Engineer: The target is Protein THEM6 from Clupeocephala.

Target sequence: MCHMNNARYLRECDFARFSLYTRNGVFKAVRALRASMVVAATTIRYRRALCIGEGYELRSRIVTWDDKAFYLEQRFVSKKDGLVCAVMYCKQSVIRCSPDQIMQHLCKRKVQCPEFPEDLQHWVNFISASSQALRAESGLEDKNK

Starting binder: QEPLFFFFSNGNYPPGWVRFRFRFDDLSSEEQFLKFLRALKRYIKDNGYSEEEIRFVLRKLQELASRFFRFQ

The predicted pose of the binder on its target:
């Protein structure tokens, strides 16, 4: 296999988020607040293959958050030509507390979340609409009156 | 305006992007995981995690690994 397969991209991103949370103190806050986190959704776009021997950077950041989740962006950037080879958004849901509580624990003050970038807002809206449709399907027998 | 700070455990984590440099190689998924584990263990040790915090992080790591690997 001369290029990185799709499963490896996702695995590398999981490791990078784990490292990010270890380094930025989010895991310390999650433990202290007796909370947990789960990946609720991801979207990844593949723009160019990474080949055997190719150097790259995996860049990760917390973009923003809402009342239930942190939203992260992760990019695979080739050192060969500087192209962004793959881009991922990750919705990291927080359970038993909120992202605001985690940020307040870390910063010792209330922190305002950044504005959602347009594309991320569209993806959040897509997730919400999909969830709504699935809930409606689960209740269809109750609404057949 | 850069919206996000990263809280400083010992002041080591700058705001914004966290960057990891790799070379795509033909490592097995187990080899990839072991390399990641060594780097993580060193970071945790060097940055003042308590034994209880280490245990918590390691338990979360095992949960992550069980989704992608088999351990023996």
């Amino acid at each position: 296999m001369c290029h990185m397969n799709n499963a490896r991209y996702l695995r590398e991103c999981d490791f990078a988020r784990f490292s990010l949370y270890t380094r930025n103190g989010v895991f310390k806050a999650v433990r202290a607040l007796r909370a947990s986190m789960v990946v609720a959704a991801t979207t990844i776009r593949y723009r160019r293959a990474l080949c055997i021997g190719e150097g790259y950077e995996l860049r990760s950041r917390i973009v923003t958050w809402d009342d239930k989740a942190f939203y992260l962006e992760q990019r695979f950037v080739s050192k060969k030509d500087g192209l962004v080879c793959a881009v991922m958004y990750c919705k990291q849901s927080v359970i038993r507390c909120s992202p605001d509580q985690i940020m307040q624990h870390l910063c010792k003050r209330k922190v305002q979340c950044p504005e959602f970038p347009e594309d991320l807002q569209h993806w959040v809206n897509f997730i919400s609409a999909s969830s709504q449709a699935l809930r409606a399907e689960s209740g269809l027998e109750d609404k057949n009156k | 305006q850069e919206p996000l700070f990263f809280f400083f455990s010992n002041g080591n984590y700058p705001p914004g992007w966290v960057r990891f440099r790799f070379r795509f190689d033909d490592l097995s998924s187990e080899e990839q995981f072991l390399k990641f584990l060594r780097a993580l263990k060193r970071y945790i040790k060097d940055n003042g995690y308590s034994e209880e915090e280490i245990r918590f992080v390691l338990r979360k790591l095992q949960e992550l690994a069980s989704r992608f690997f088999r351990f023996q």

All structures here are computed, so every effect on binding is a prediction rather than a measurement.

What happens in the first round, with Phe6Ile + Phe24Trp in the binder?

Analyst: Phe6 lies in a loop and Phe24 on the strand, with contacts unknown because the starting binder cannot be placed reliably. The pair is predicted to bind worse. Its placement is also uncertain, leaving no contacts to explain why.

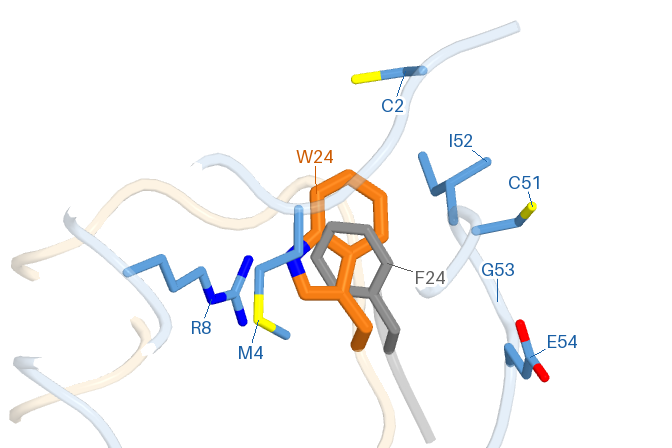
Phe24Trp near target Met4, Arg8 and Ile52, with the old side chain gray, the new one orange and target residues blue. The close-ups each come from a single predicted structure, whose polar contacts are dashed; the discussion ignores those that don't recur across predictions.

Engineer: And Asn12Ala + Glu52Asp, again from the start?

Analyst: These sit in a loop and the second helix. The pair comes out ahead in the prediction and becomes the best design so far. The binder now has a defined position, with Asp52 forming a salt bridge to target Arg31 and Ala12 making no lasting contact. The shorter acid may position its charge better, though either replacement could be responsible.

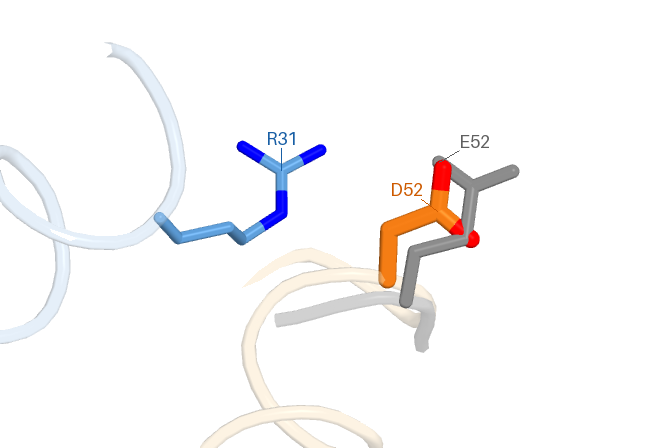
Glu52Asp beside target Arg31.

Engineer: What about Tyr13Asp + Arg21Tyr?

Analyst: Loop residue Tyr13 has no consistent partner, while Arg21 on the strand touches target Glu57 and lies near the like charge of target Lys79. This variant is predicted to bind much worse. It has no reliable placement, so any relief of charge repulsion appears to be outweighed.

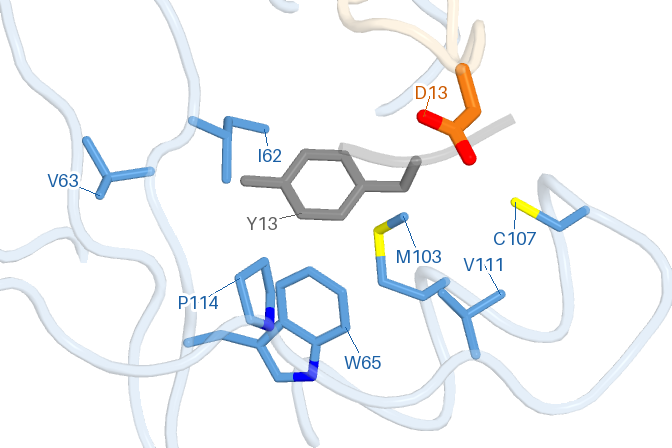
Tyr13Asp laid onto the earlier design's pose, near target Trp65, Met103 and Pro114.

Engineer: How does Arg21Glu + Asp52Glu fare?

Analyst: It reverses the charge near target Glu57 and Lys79 and lengthens the acid paired with target Arg31. The combination is predicted to be deleterious, and the binding position becomes uncertain. The new Glu21 might repel target Glu57, or restoring Glu52 might undo the earlier gain.

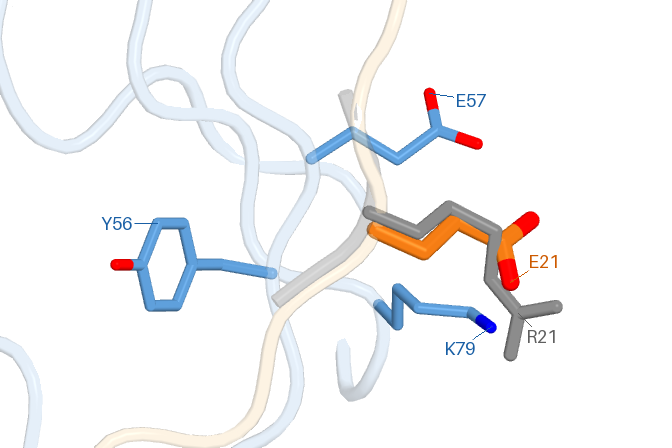
Arg21Glu with target Tyr56, Glu57 and Lys79.

Engineer: What does Arg23Met + Leu27Phe do?

Analyst: Strand residue Arg23 rests against target Gly53, and Leu27 in the following loop has no regular contact. The variant falls far behind in the prediction, with no dependable pose. The modest original contacts do not explain so large a loss.

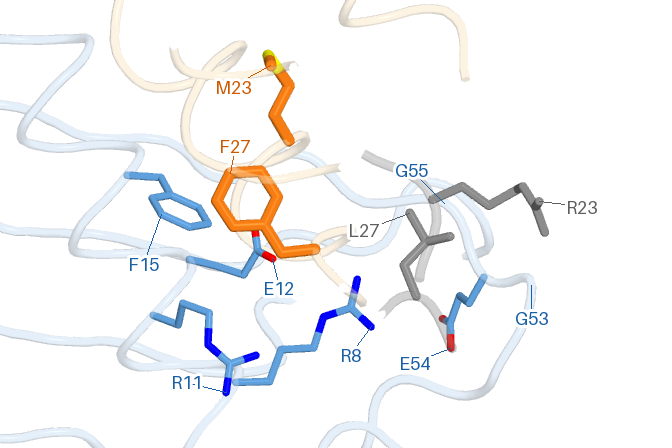
Arg23Met + Leu27Phe laid onto the earlier design's pose, near target Arg8, Phe15 and Gly53.

Engineer: And Phe7Ile + Phe24His?

Analyst: Loop residue Phe7 touches target Asn24. Binder Phe24 nestles among target His3, Met4, Arg8, Cys51 and Ile52, and its backbone hydrogen-bonds to that of target Gly53 and Glu54. The pair is predicted to bind far worse and cannot be positioned confidently. Polar histidine probably suits that pocket poorly, although Ile7 may contribute.

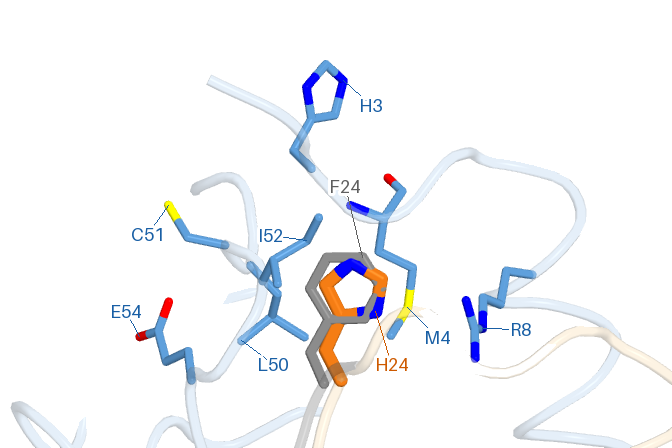
Phe24His among target His3, Met4, Arg8, Cys51 and Ile52.

Engineer: What comes of Tyr13Trp + Asp52Pro?

Analyst: Binder Tyr13 has no stable contact, whereas Asp52 pairs with target Arg31. This round is predicted to be strongly deleterious, leaving the pose unresolved. Proline removes the charge and may disturb the second helix, but its effect cannot be separated from the tryptophan's.

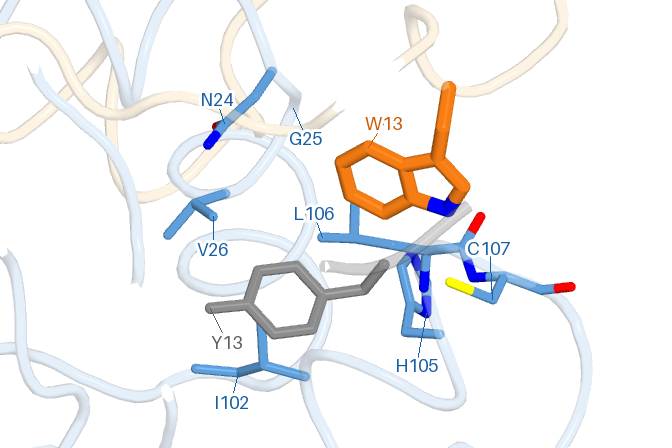
Tyr13Trp laid onto the earlier design's pose, near target Asn24, Val26 and Leu106.

Engineer: How about Phe33Gly + Tyr43Phe in the first helix?

Analyst: Phe33 touches target Phe15. Tyr43 lies against target Thr22 and Arg23 and hydrogen-bonds to the latter's backbone. The pair comes out behind in the prediction, without a trustworthy placement. Glycine removes a ring and tends to loosen helices, while phenylalanine lacks tyrosine's hydrogen-bonding hydroxyl, so both could cost something.

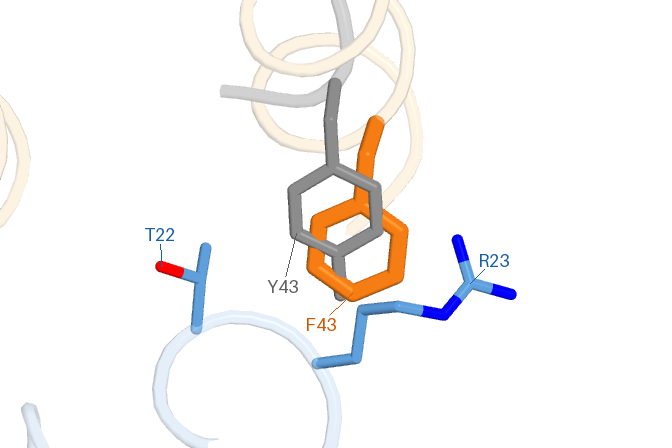
Tyr43Phe beside target Thr22 and Arg23.

Engineer: And Tyr13Gly + Gln32Ala?

Analyst: Tyr13 still lacks a regular partner, and Gln32 in the first helix hydrogen-bonds to target Arg11. The variant is predicted to bind much worse and finds no clear position. Losing that hydrogen bond or making the loop more flexible could be the cause.

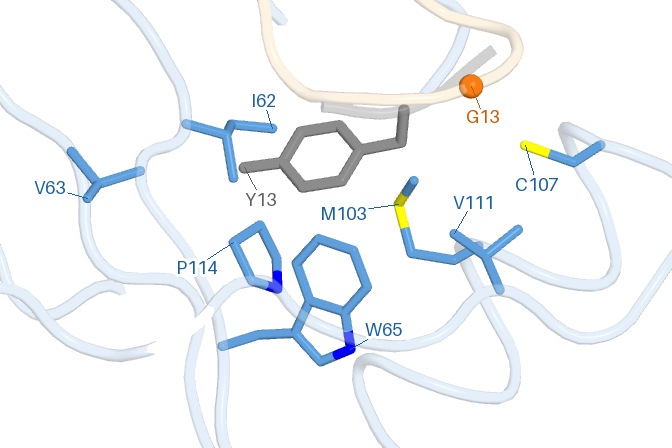
Tyr13Gly near target Trp65, Met103 and Pro114.

Engineer: What does Arg19Glu do alone?

Analyst: Arg19 on the strand lies against target Arg59, although both are positive. Reversing its charge is predicted to be strongly deleterious, and the pose becomes unreliable. Simple charge matching would suggest the opposite. Perhaps arginine's long side chain supplies useful packing, or glutamate is repelled by nearby target Glu57.

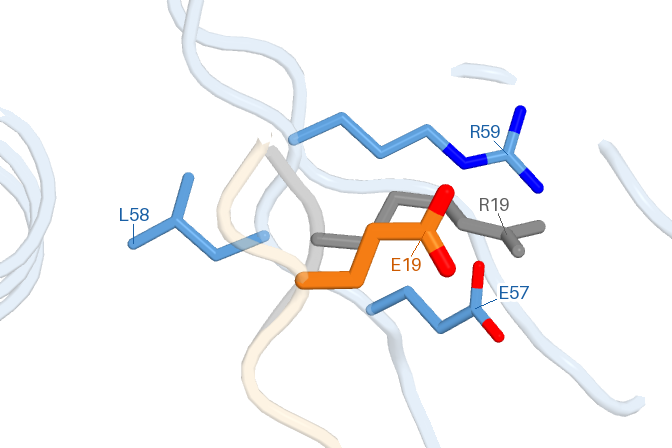
Arg19Glu opposite target Glu57, Leu58 and Arg59.

Engineer: What about Phe68His?

Analyst: Phe68, in the second helix, touches target Arg11 and Asp14. Histidine is predicted to bind better and is carried forward. It contacts target Arg11 and Phe15 and hydrogen-bonds to Asp14, so a polar ring seems to suit this charged patch. Elsewhere, binder Leu61 gains contact with target Phe15, while binder Arg67 loses its salt bridge to Asp14.

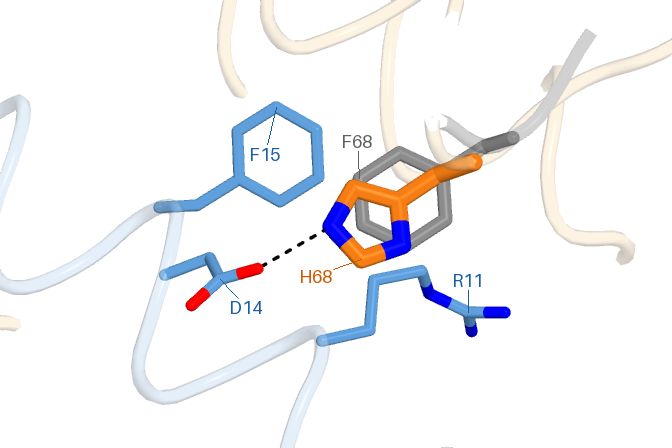
Phe68His with target Arg11, Asp14 and Phe15.

Engineer: How does Ser29Ala + Leu64Phe compare with that design?

Analyst: Ser29 in the first helix hydrogen-bonds to target Arg11, and Leu64 in the second sits against target Asp14, Phe15 and Phe18. The pair comes out far behind in the prediction. Ala29 touches Arg11 without the hydrogen bond, and Phe64 no longer meets Phe18. Some contacts appear elsewhere, but the second helix loses packing against target Phe27 and Arg31. The missing bond or a helix displaced by the larger ring could be responsible.

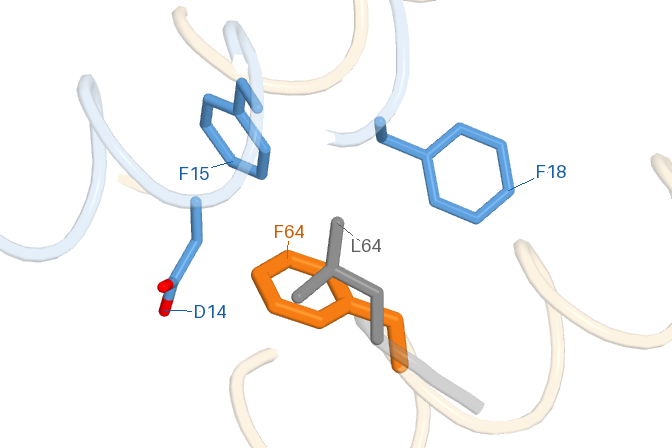
Leu64Phe against target Asp14, Phe15 and Phe18.

Engineer: And Phe36Lys + Lys60Tyr?

Analyst: Phe36 in the first helix meets target Phe15, Phe18 and Ser19, and Lys60 in the second also touches Phe18. Together the replacements are predicted to be deleterious. Lys36 keeps Phe15 and forms a salt bridge with target Glu12, while Tyr60 adds target Phe27, Ser36 and a hydrogen bond to the Met37 backbone. However, Lys36 leaves Phe18 and Ser19, binder Tyr43 loses its hydrogen bond and its contact with target Thr22, and binder His68 leaves Phe15. Those losses may outweigh the gains.

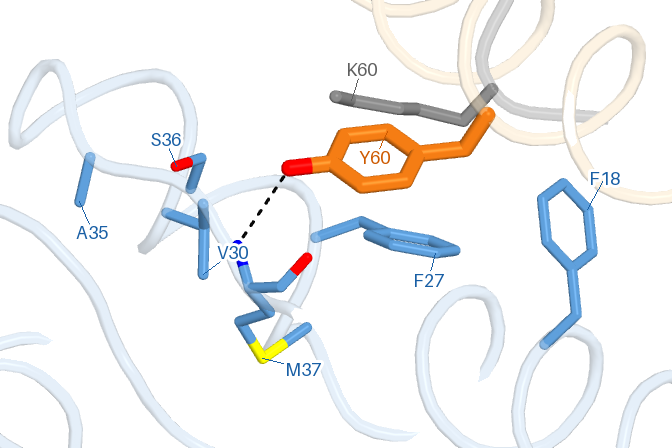
Lys60Tyr near target Phe18, Phe27, Ser36 and Met37.

Engineer: What happens with Phe20Leu + Phe56Trp?

Analyst: Strand residue Phe20 touches target Ala16 and Ser19 and pairs with the backbone of target Leu58. Phe56, in the second helix, lies against target Phe27, Val30 and Arg31. This round is predicted to be beneficial, giving a new best design so far. Leu20 keeps Ala16 and the backbone bond, and Trp56 keeps the same partners, perhaps covering them more fully. Neither can be credited alone. Binder Asp52 loses its salt bridge, which suggests that bond is dispensable here.

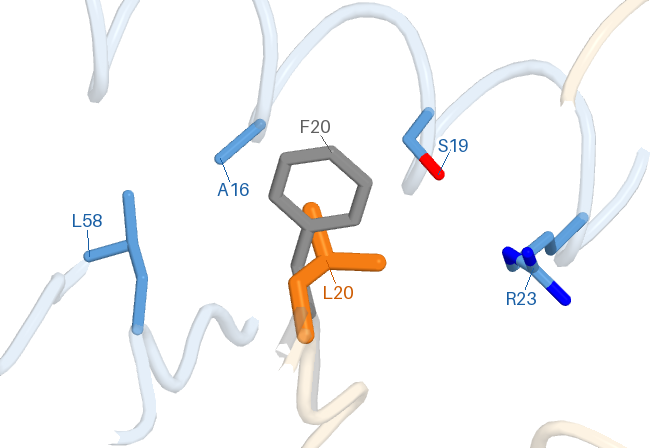
Phe20Leu near target Ala16, Ser19 and Leu58.

Engineer: What about Phe6Ser + Lys60Phe?

Analyst: Loop residue Phe6 has no persistent contact, and Lys60 rests on target Phe18. The variant is predicted to bind far worse. Ser6 stays unengaged and Phe60 adds target Phe27, but binder His68 again leaves target Phe15. Both aromatic replacements of Lys60 accompany that loss, hinting at a shifted helix, though neither occurs alone.

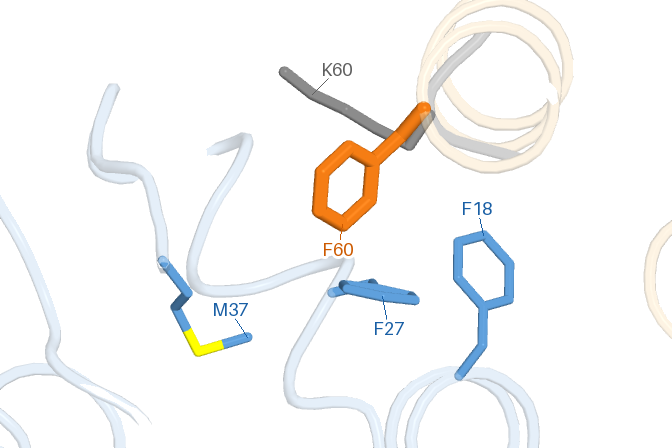
Lys60Phe with target Phe18, Phe27 and Met37.

Engineer: And Phe22Ala + Val57Ile?

Analyst: Phe22 on the strand touches target Tyr56 and Leu58, with a backbone bond to Tyr56. Val57 in the second helix touches target Phe18. The pair comes out ahead in the prediction and is kept. Ala22 gives up Leu58 but retains Tyr56 and the backbone bond, and Ile57 stays on Phe18. Binder Gln32 gains a hydrogen bond to target Arg11, and binder Glu53 a salt bridge to target Lys28. Less bulk on the strand, more on the helix, or both may let the binder settle better.

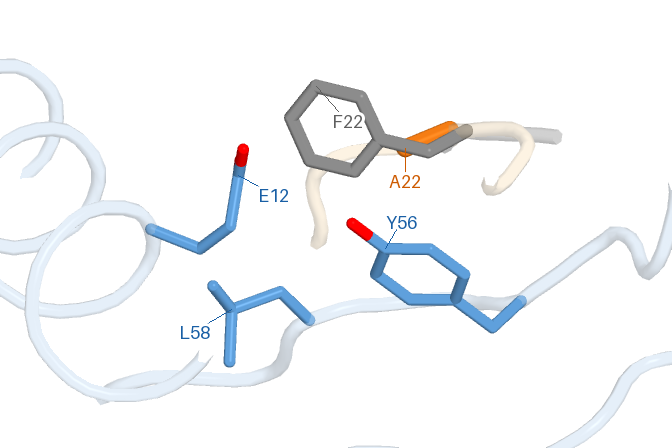
Phe22Ala near target Glu12, Tyr56 and Leu58.

Engineer: How does Tyr13Trp + Asp25Glu fare?

Analyst: Both are in loops, where Tyr13 has no settled contact and Asp25 only grazes target Arg8. The pair is predicted to be strongly deleterious, with no reliable pose. The contacts do not explain it, but every round replacing Tyr13 has gone this way, so it may support the binder's own shape.

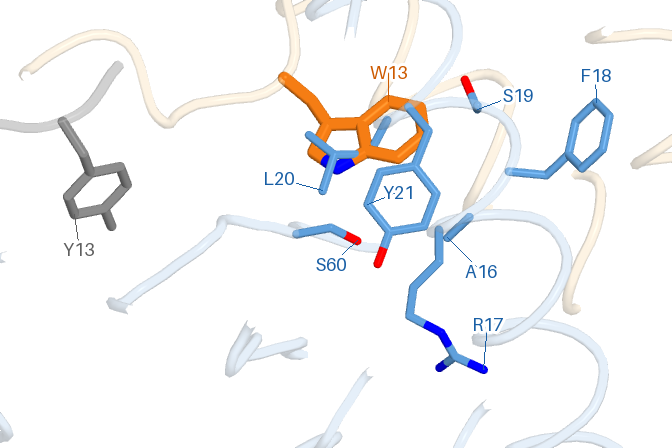
Tyr13Trp laid onto the earlier design's pose, near target Arg17, Leu20 and Tyr21.

Engineer: What does Leu40Ala + Leu64Gly do?

Analyst: Leu40 in the first helix touches target Phe18 and Thr22, and Leu64 in the second covers target Asp14, Phe15 and Phe18. The prediction puts this variant far behind. Ala40 makes no lasting contact and Gly64 only brushes Phe18, which binder Lys60 also leaves. Despite new contacts elsewhere, removing both leucines probably hollows out the hydrophobic center, and glycine may weaken the helix.

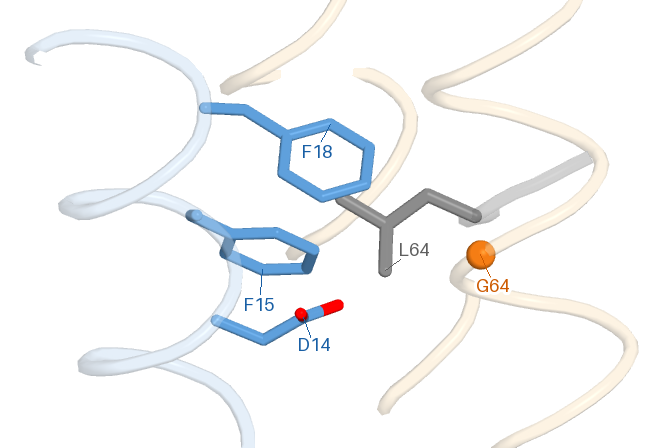
Leu64Gly beside target Asp14, Phe15 and Phe18.

Engineer: And Phe8Pro + Asn10Lys?

Analyst: Neither loop residue engages the target consistently. The pair is predicted to bind worse. The new side chains also stay unengaged, and binder Asp25 gains a backbone hydrogen bond to target Arg8, so the contacts do not account for the decline.

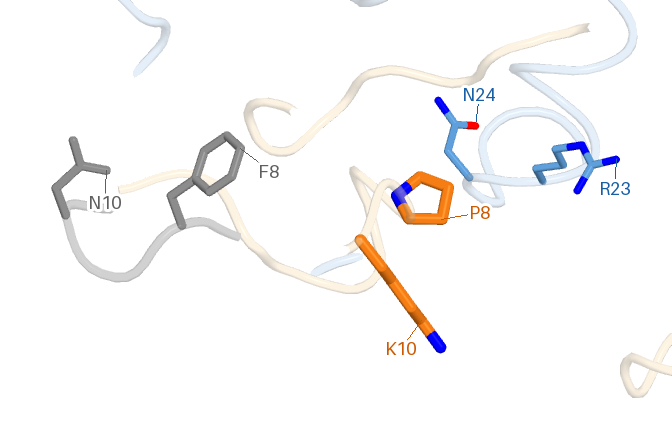
Phe8Pro + Asn10Lys near target Arg23 and Asn24, with the old binder laid onto the new pose.

Engineer: Which design is best overall?

Analyst: The one carrying Asn12Ala + Phe20Leu + Phe22Ala + Glu52Asp + Phe56Trp + Val57Ile + Phe68His. It is predicted to bind far better than the start, with a confidently modeled interface.

Final binder: QEPLFFFFSNGAYPPGWVRLRARFDDLSSEEQFLKFLRALKRYIKDNGYSEDEIRWILRKLQELASRHFRFQ

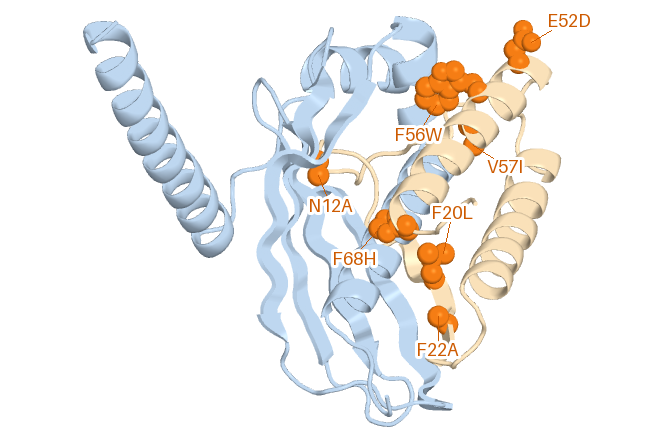
The whole final complex, with the target pale blue, the binder pale orange and side chains that differ from the start as orange spheres.

Engineer: What does this target want from a binder?

Analyst: The predictions favor a strand, binder residues 18 to 24, whose backbone pairs with target Gly53, Glu54, Tyr56, Leu58 and Ser60. Smaller side chains such as Leu20 and Ala22 suffice along it, while Arg19 and the pocket-filling Phe24 appear worth keeping.

They also favor hydrophobic helix faces over target Phe15 and Phe18, supplied by binder Phe33, Phe36, Leu40, Ile57, Leu61 and Leu64. Binder Trp56 covers target Phe27 and Val30, and binder Phe5 and Phe7 reach target Met103. The rim suits polar groups, with binder His68 bonding to target Asp14, Gln32 to target Arg8 and Arg11, Tyr43 to the backbone of target Arg23, and Glu53 to target Lys28.

The clearest predicted change to avoid is glutamate at binder position 19. Paired replacements also argue, less directly, against changing Tyr13, putting rings at positions 60 or 64, and stripping or charging the hydrophobic helix faces. Added contacts are not enough in these predictions when the packing around target Phe15 and Phe18 suffers.